Fitting a minibinder to a barstar domain surface

This site poses a problem of mixed chemistry: exposed aromatic rings and aliphatic side chains lie beside charged groups and a loop with backbone open to hydrogen bonding. A binder has to cover the greasy parts without stranding the polar ones. The target is a barstar (barnase inhibitor) domain-containing protein from a Candidatus Saccharibacteria bacterium, and the binder is an 83-residue minibinder. All structures and binding outcomes here are computed, and none has been tested experimentally.

Target sequence: MYKEKDMLTIELNCTGKTPEDVREELAEALQFPDYYGKNWDAFDECMCDLDWLEDIDEIHITLIDYKPDNSDGYDGILYFIPNSIWYWRNDLEQQKHDMTPHKKISLLIQ

Starting binder: MENYEELYEEFKEGGRLKTDVLKDLAKEISEEYGLDSSEVLIELFVLQGKVKQEDIEFEDPEEAKEYVKEYVLEAIEEERENQ

Computed backbone of the complex, before any changes:
């Protein structure tokens, strides 16, 4: 069992970008695999997987100047990233029975 | 209380929470407790996932309000302790 954490820090300037633009920049920074379908459902699936990020325990995402898209009252970034944050927090059974490394994700919007 | 009534109805229906409602709630909570409104907002979105996954039900808007406030305060306190 290792005692040192590896962190991935992602800081994106979101000025003038759509939520989908930001999604794709995050996918690139998180090294999403070639089978990633470039849609919100595929994004959600990859955010709850992350096994290609070997030796990365923590992912800290900062979005600068992010403007939510309220065209239908909902925003994909503010729905799917926090959903993945809860997914990883809620892994008690996995921690007890599964040797797969746990991830921790944080999001900050400045 | 209008924002908590709307939040209660959205939790009851199991749908996505509207961004504008949560932004207004984040301002209210952050002002009431001296917290950063961006941190509160993120935790409110995270709470959406928790309520849905745990099938949490509330009897009325006041119960939802107290649950939301307690959750946010505890979540932010835990994040600061882990830093």

At the start, the binder's third helix lies against the target helix bearing Tyr79, Pro82, Trp86 and Arg89, while binder Arg16, Lys18 and Thr19 meet the target loop around Gly73 and Tyr74. Each round makes changes to the template, meaning the best design so far.

Q: In round 1, is Glu43→Asp + Gln48→Tyr predicted to strengthen or weaken binding?

A: It is predicted to weaken it greatly, so the template stays. In the binder's third helix, Glu43 forms a salt bridge with target Arg89, and Gln48 rests on target Tyr79. The variant has no reliable placement on the target. Shorter aspartate may fail to reach the arginine, or tyrosine may crowd its neighbor.

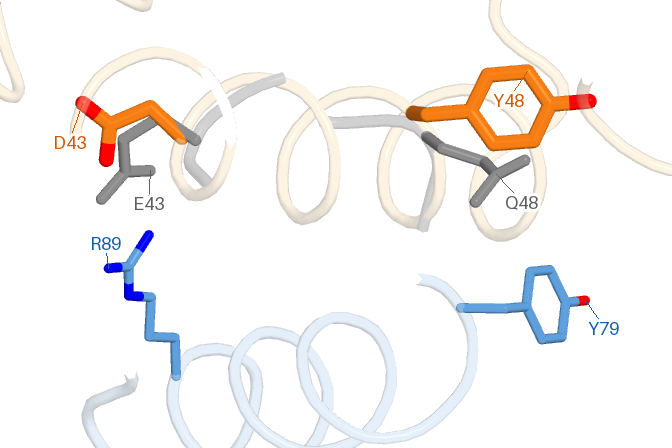
Glu43→Asp + Gln48→Tyr is laid onto the template's pose near target Tyr79 and Arg89, with old side chains gray, new ones orange and target residues blue. Dashes in these pictures mark polar contacts in a single prediction; the description keeps to bonds found in a majority of the models.

Q: In round 2, would Glu43→Leu + Glu79→Gln disrupt binding?

A: Yes, predicted binding is severely disrupted, and neither change is kept. Binder Glu43 and Glu79, the latter in the fourth helix, both pair with target Arg89. Their replacements are uncharged, and no dependable bound arrangement emerges. The arginine probably needs an acidic partner.

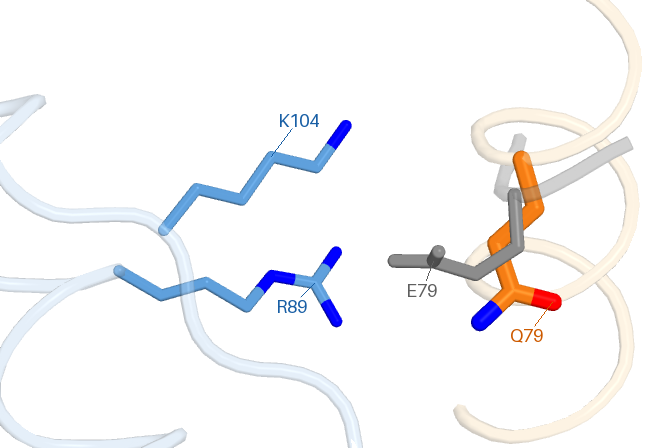
Glu79→Gln is shown with target Arg89 and Lys104.

Q: For round 3, explain what Leu17→Val + Tyr71→Phe does to binding.

A: It greatly enhances predicted binding, and this variant becomes the template. Binder loop residue 17 only grazes target Tyr74, before and after. In the fourth helix, binder residue 71 loses its hydroxyl and its hydrogen bond to target Arg89, settling against target Trp86 instead. Binder Gln53 shifts its hydrogen bonding from target Trp86 to Asn83, and binder Glu79 loses its salt bridge. The helices may sit better this way, though neither change can claim the credit alone.

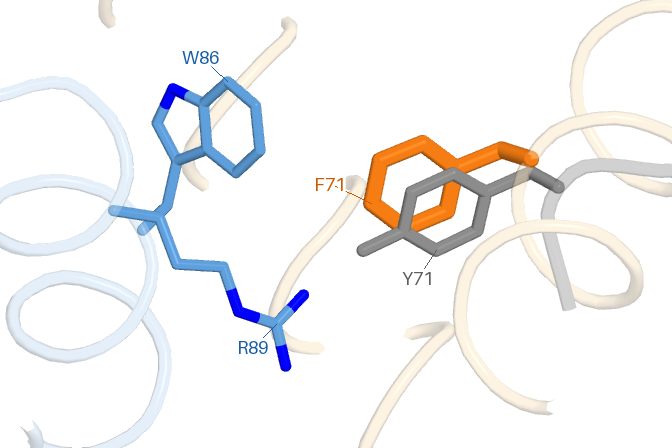
Tyr71→Phe is shown with target Trp86 and Arg89.

Q: For round 4, explain whether Phe45→Leu + Phe71→Tyr gains or loses affinity compared with the template.

A: Neither; predicted affinity is roughly conserved, and the template stays. Leucine at binder position 45, in the third helix, covers target Leu78 and Pro82 as phenylalanine does, so the ring seems dispensable. Binder Tyr71 and Glu79 regain their bonds to target Arg89, while binder Gln53 releases the backbone of target Asn83. Restoring tyrosine does not undo the previous gain, so Val17 may matter, or Leu45 may offset a cost.

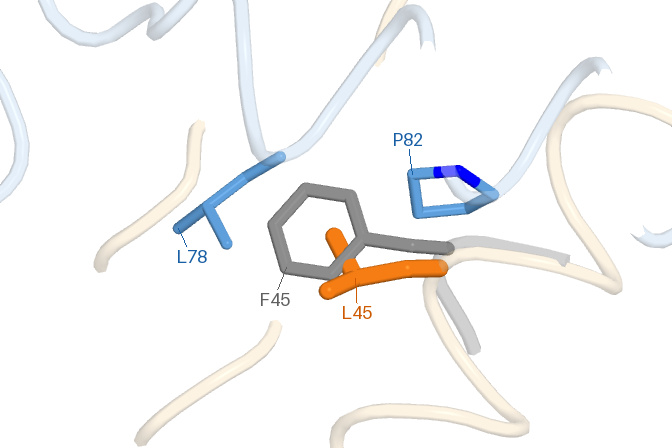
Phe45→Leu is shown with target Leu78 and Pro82.

Q: In round 5, would you keep Gln53→Asn + Glu79→Asn or drop it?

A: Keep it; predicted binding improves, making this the template. In the third helix, binder Asn53 still hydrogen-bonds to target Asn83 and lies against Trp86, though without glutamine's bond to the backbone. Binder residue 79 stays at the fringe of target Arg89. Binder Glu54 gains a hydrogen bond to target Trp86, binder Lys18 meets target Gly73, and binder Phe71 leaves the tryptophan. The shorter amide at 53 may let its neighbor approach more closely.

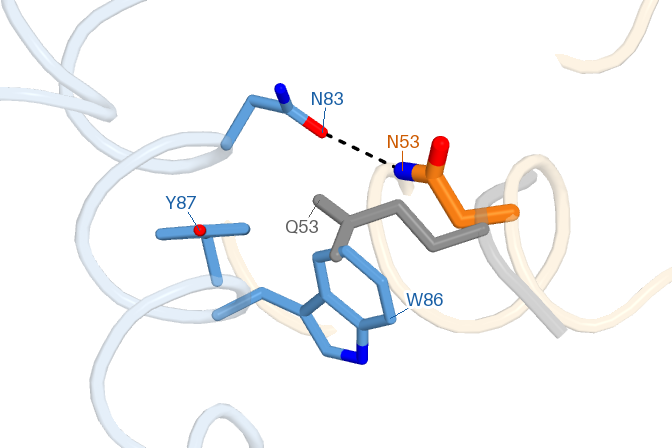
Gln53→Asn is shown with target Asn83, Trp86 and Tyr87.

Q: In round 6, how would Arg16→Gln + Glu54→Trp change engagement with the target?

A: It sharply weakens modeled engagement, and the template stands. Binder loop residue 16 still leans on target Tyr74 and Tyr79, but nearby Lys18 loses its hold on target Asp72 and Gly73. Binder Trp54 touches target Trp86 without glutamate's hydrogen bond. Added bulk seems a poor substitute for these polar contacts.

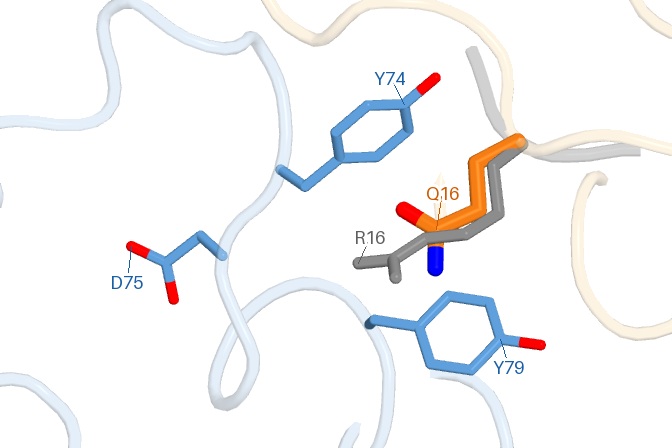
Arg16→Gln is shown with target Tyr74, Asp75 and Tyr79.

Q: In round 7, is Val17→Pro + Glu54→Lys predicted to strengthen or weaken binding?

A: It is predicted to weaken it greatly, and both changes are dropped. Proline, like valine, only brushes target Tyr74, although the backbone of binder Arg16 gains a hydrogen bond there. Binder Lys54 lies against target Trp86 but cannot accept a hydrogen bond from its ring NH, and binder Asn53 loses its bond to target Asn83. Those losses, or a stiffened loop, could be responsible.

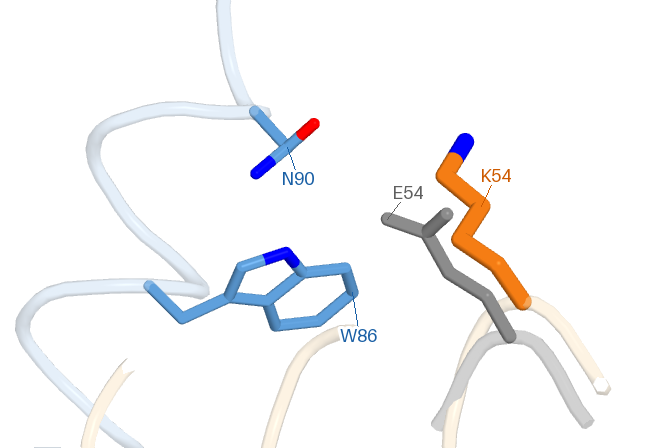
Glu54→Lys is shown with target Trp86 and Asn90.

Q: In round 8, would Thr19→Tyr + Val46→Met disrupt binding?

A: Yes, computed binding is badly disrupted, so the template stays. In the second helix, binder Thr19 bonds to target Gly73 through both backbone and hydroxyl. Tyrosine keeps only the backbone bond and spreads over target Pro68, Asn70 and Leu78. In the third helix, Met46 retains valine's contacts with target Pro82, Ile85 and Trp86, adding a backbone bond to the last. However, binder Lys18 and Glu54 lose hydrogen bonds, suggesting that the larger side chains displace their neighbors.

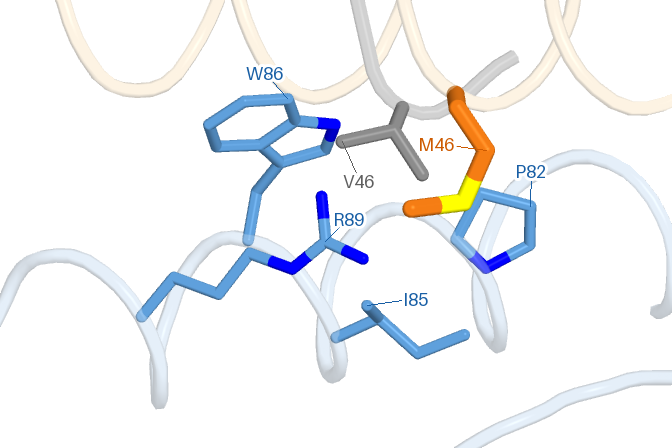
Val46→Met is shown with target Pro82, Ile85, Trp86 and Arg89.

Q: For round 9, explain what Glu43→Tyr + Phe45→Val does to binding.

A: It severely impairs predicted binding and is discarded. The template's Glu43 pairs with target Arg89 and its Phe45 covers target Leu78 and Pro82, but the variant cannot be placed with confidence. Each replacement of Glu43 has ended this way, which points to the salt bridge, although a second change is always present.

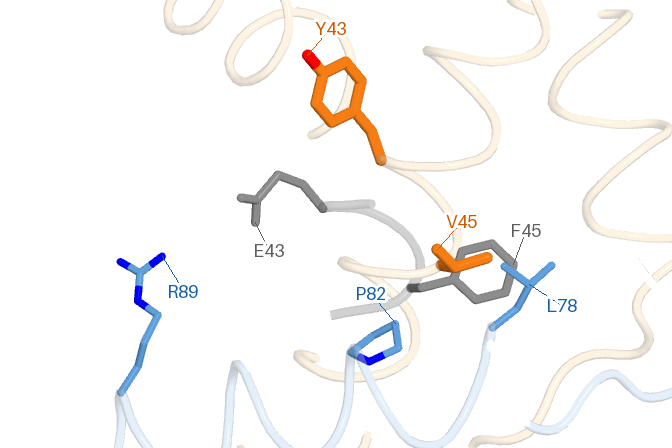
Glu43→Tyr + Phe45→Val is shown with target Leu78, Pro82 and Arg89.

Q: For round 10, explain whether Val46→Ile + Phe71→His gains or loses affinity.

A: Neither; expected affinity is about the same, and the template is retained. Binder Ile46 keeps valine's patch and also reaches target Arg89, suggesting room for a slightly larger branched side chain. Binder residue 71 goes from skimming that arginine to having no lasting contact, and binder Lys52 loses its hydrogen bond to target Tyr79.

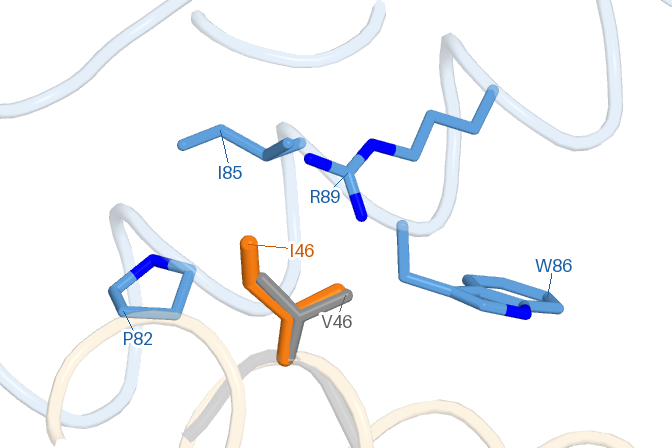
Val46→Ile is shown with target Pro82, Ile85, Trp86 and Arg89.

Q: In round 11, would you keep Lys50→Glu + Glu54→Arg or drop it?

A: Either way; predicted binding hardly shifts, so the template stays. In the third helix, binder Lys50 rests on target Trp86, whereas Glu50 hydrogen-bonds to it. Binder Arg54 leaves that tryptophan to bond with target Asn90, and binder Asn53 loses its bond to target Asn83. The new glutamate appears to take over the old one's job from a helical turn away.

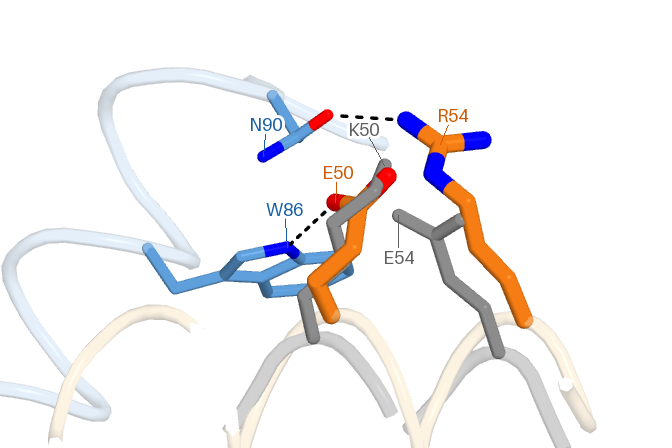
Lys50→Glu + Glu54→Arg is shown with target Trp86 and Asn90.

Q: In round 12, how would Thr19→Asn + Lys50→Tyr change engagement?

A: It greatly weakens predicted engagement and is set aside. Binder Asn19 bonds to target Asn70 and still touches Gly73, but threonine's hydrogen bonds to that glycine vanish, as does binder Lys18's contact with it. Binder Tyr50 lies on target Trp86 as lysine does, so the loosened grip on the loop is the likelier cause.

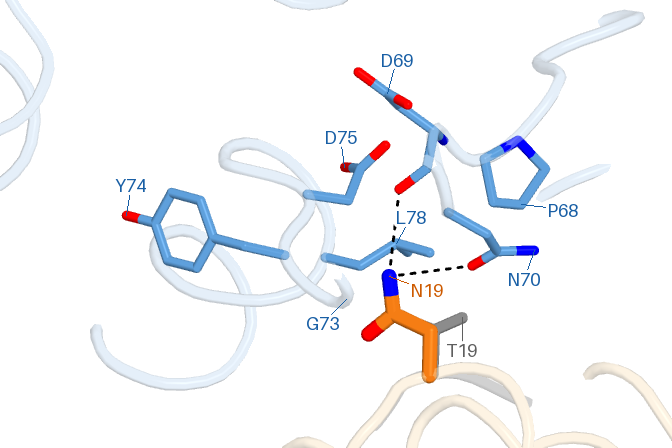
Thr19→Asn is shown with the target loop around Asn70, Gly73 and Asp75.

Q: In round 13, is Arg16→Tyr + Asp20→Glu predicted to strengthen or weaken binding?

A: It is predicted to weaken it, leaving the template in place. Binder Tyr16 keeps arginine's contacts with target Tyr74 and Tyr79, and binder residue 20, in the second helix, scarcely reaches target Asn70 in either form. Yet binder Lys18 loses contact with target Asp72, Gly73 and Tyr74, so the cost may be indirect.

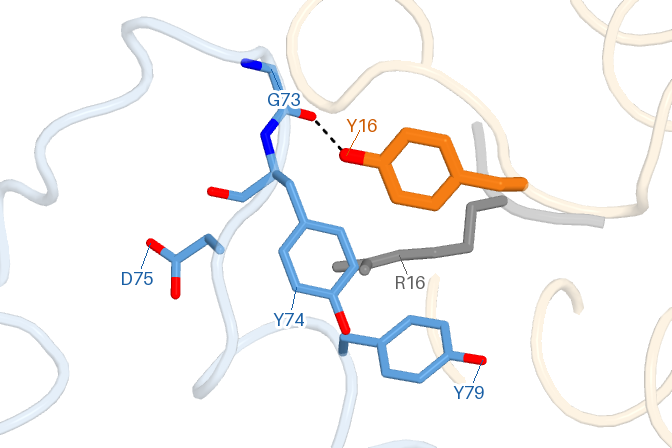
Arg16→Tyr is shown with target Gly73, Tyr74, Asp75 and Tyr79.

Q: In round 14, would Phe45→Tyr + Lys50→Arg disrupt binding?

A: Yes, modeled binding is heavily disrupted, and neither change is kept. Binder residue 45 still meets target Leu78 and Pro82, and binder residue 50 still meets target Trp86, but binder Glu54 loses its hydrogen bond. A hydroxyl beside nonpolar side chains may also be costly, though the contacts only partly explain so large a drop.

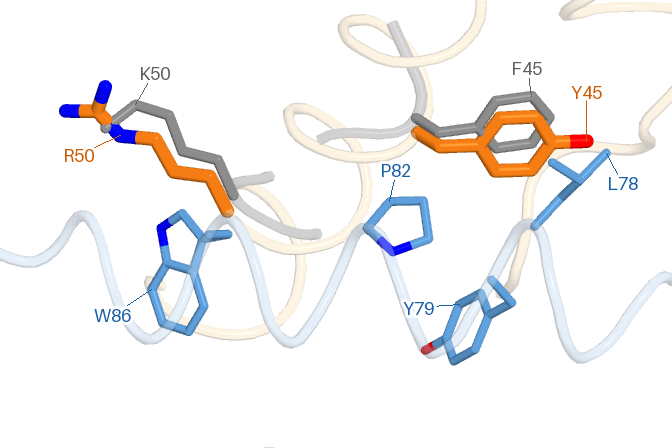
Phe45→Tyr + Lys50→Arg is shown with target Leu78, Tyr79, Pro82 and Trp86.

Q: For round 15, explain what Thr19→Leu + Asn53→Ile does to binding.

A: It impairs predicted binding, and the template stands. Binder Leu19 touches target Pro68 and Asn70 and keeps the backbone bond to Gly73, but has no hydroxyl to offer. Binder Ile53 largely withdraws from target Asn83 and Trp86, and binder Glu54 loses its bond too. Greasy side chains seem ill suited to these polar roles.

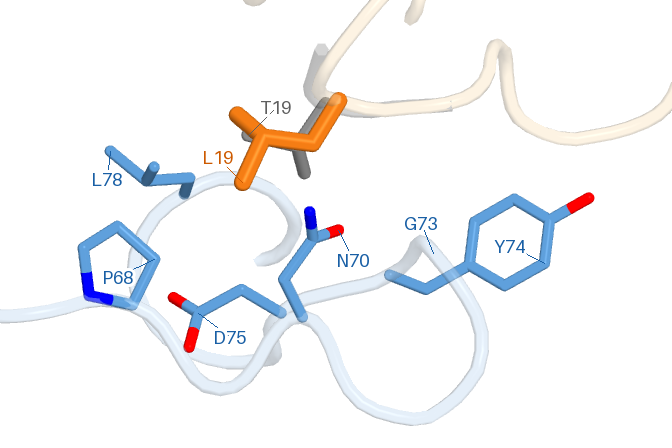
Thr19→Leu is shown with target residues including Pro68, Asn70 and Gly73.

Q: For round 16, explain whether Thr19→Ser + Leu35→Phe gains or loses affinity.

A: It loses predicted affinity and is dropped. Despite its hydroxyl, binder Ser19 loses the bonds to target Gly73 and only skims the loop, while binder Lys18 releases target Asp72. Binder loop residue 35 has no persistent target contact in either form. Threonine's methyl group may help orient the hydroxyl, though an indirect effect of Phe35 is possible.

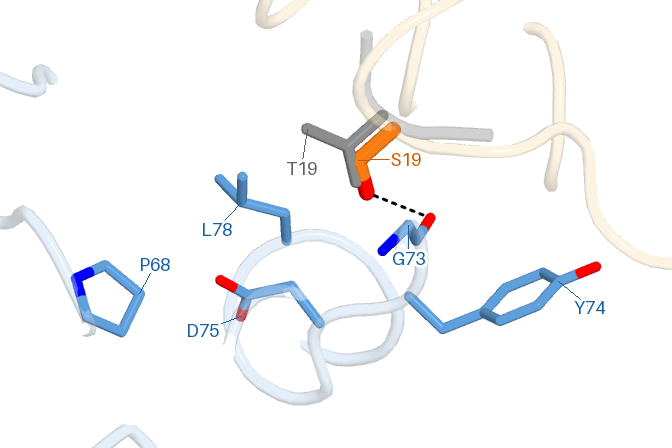
Thr19→Ser is shown with target residues including Gly73, Tyr74 and Asp75.

Q: In round 17, would you keep Phe45→Gly + Gly49→Ala or drop it?

A: Keep it; predicted binding improves, and it becomes the template. Binder Gly45 gives up most contact with target Leu78 and Pro82. One turn along, Ala49 nestles against target Asn83 and Trp86, which glycine hardly reaches. Binder Thr19 gains packing and a hydrogen bond at target Asp75, and binder Asp20 bonds to target Asn70, while binder Lys18 releases target Asp72 and Gly73. Redistributing bulk may let the binder settle differently, but the two effects cannot be separated.

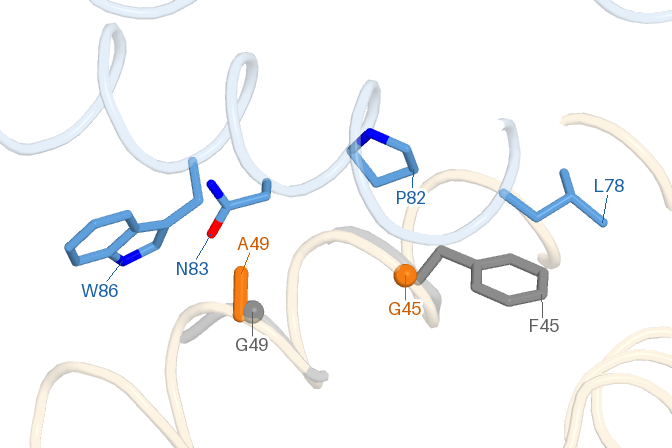
Phe45→Gly + Gly49→Ala is shown with target Leu78, Pro82, Asn83 and Trp86.

The best design overall comes from round 17 and is predicted to bind far better than the start, with a confidently modeled interface. It carries Leu17→Val + Phe45→Gly + Gly49→Ala + Gln53→Asn + Tyr71→Phe + Glu79→Asn.

Final binder: MENYEELYEEFKEGGRVKTDVLKDLAKEISEEYGLDSSEVLIELGVLQAKVKNEDIEFEDPEEAKEYVKEFVLEAIEENRENQ

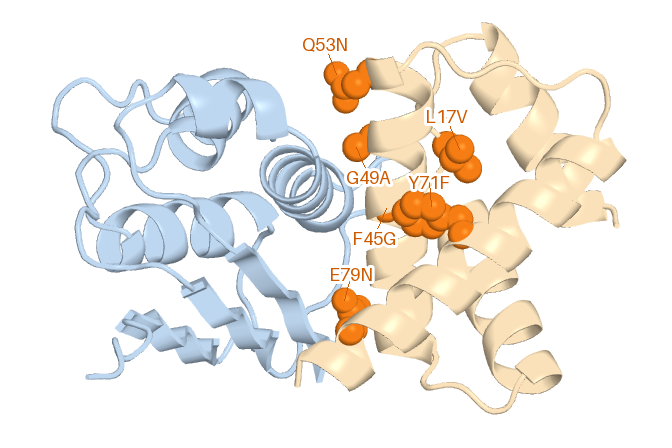
The final complex shows the target in pale blue and the binder in pale orange, with side chains that differ from the start as orange spheres.

Because the changes come in pairs, the preferences of single positions are inferences. Along the binder's third helix, the predictions favor glutamate at 43 facing target Arg89, and valine or isoleucine at 46 against target Pro82, Ile85 and Trp86. They also favor alanine at 49 together with glycine at 45, asparagine at 53 for target Asn83, and a hydrogen-bond acceptor for target Trp86, supplied by glutamate at 54 or perhaps 50. Binder Ser38 and Ile42 hold the target strand around Ile109, but their alternatives are unexplored.

At the target loop, the predictions favor binder Thr19 bonded to the backbone, with Arg16 and Lys18 against target Tyr74. Binder Val17 and Phe71 are favored as a pair despite little direct contact in the end. The predictions argue against replacing binder Glu43 or Thr19, leaving target Trp86 without a polar partner, and adding bulk at the expense of existing hydrogen bonds.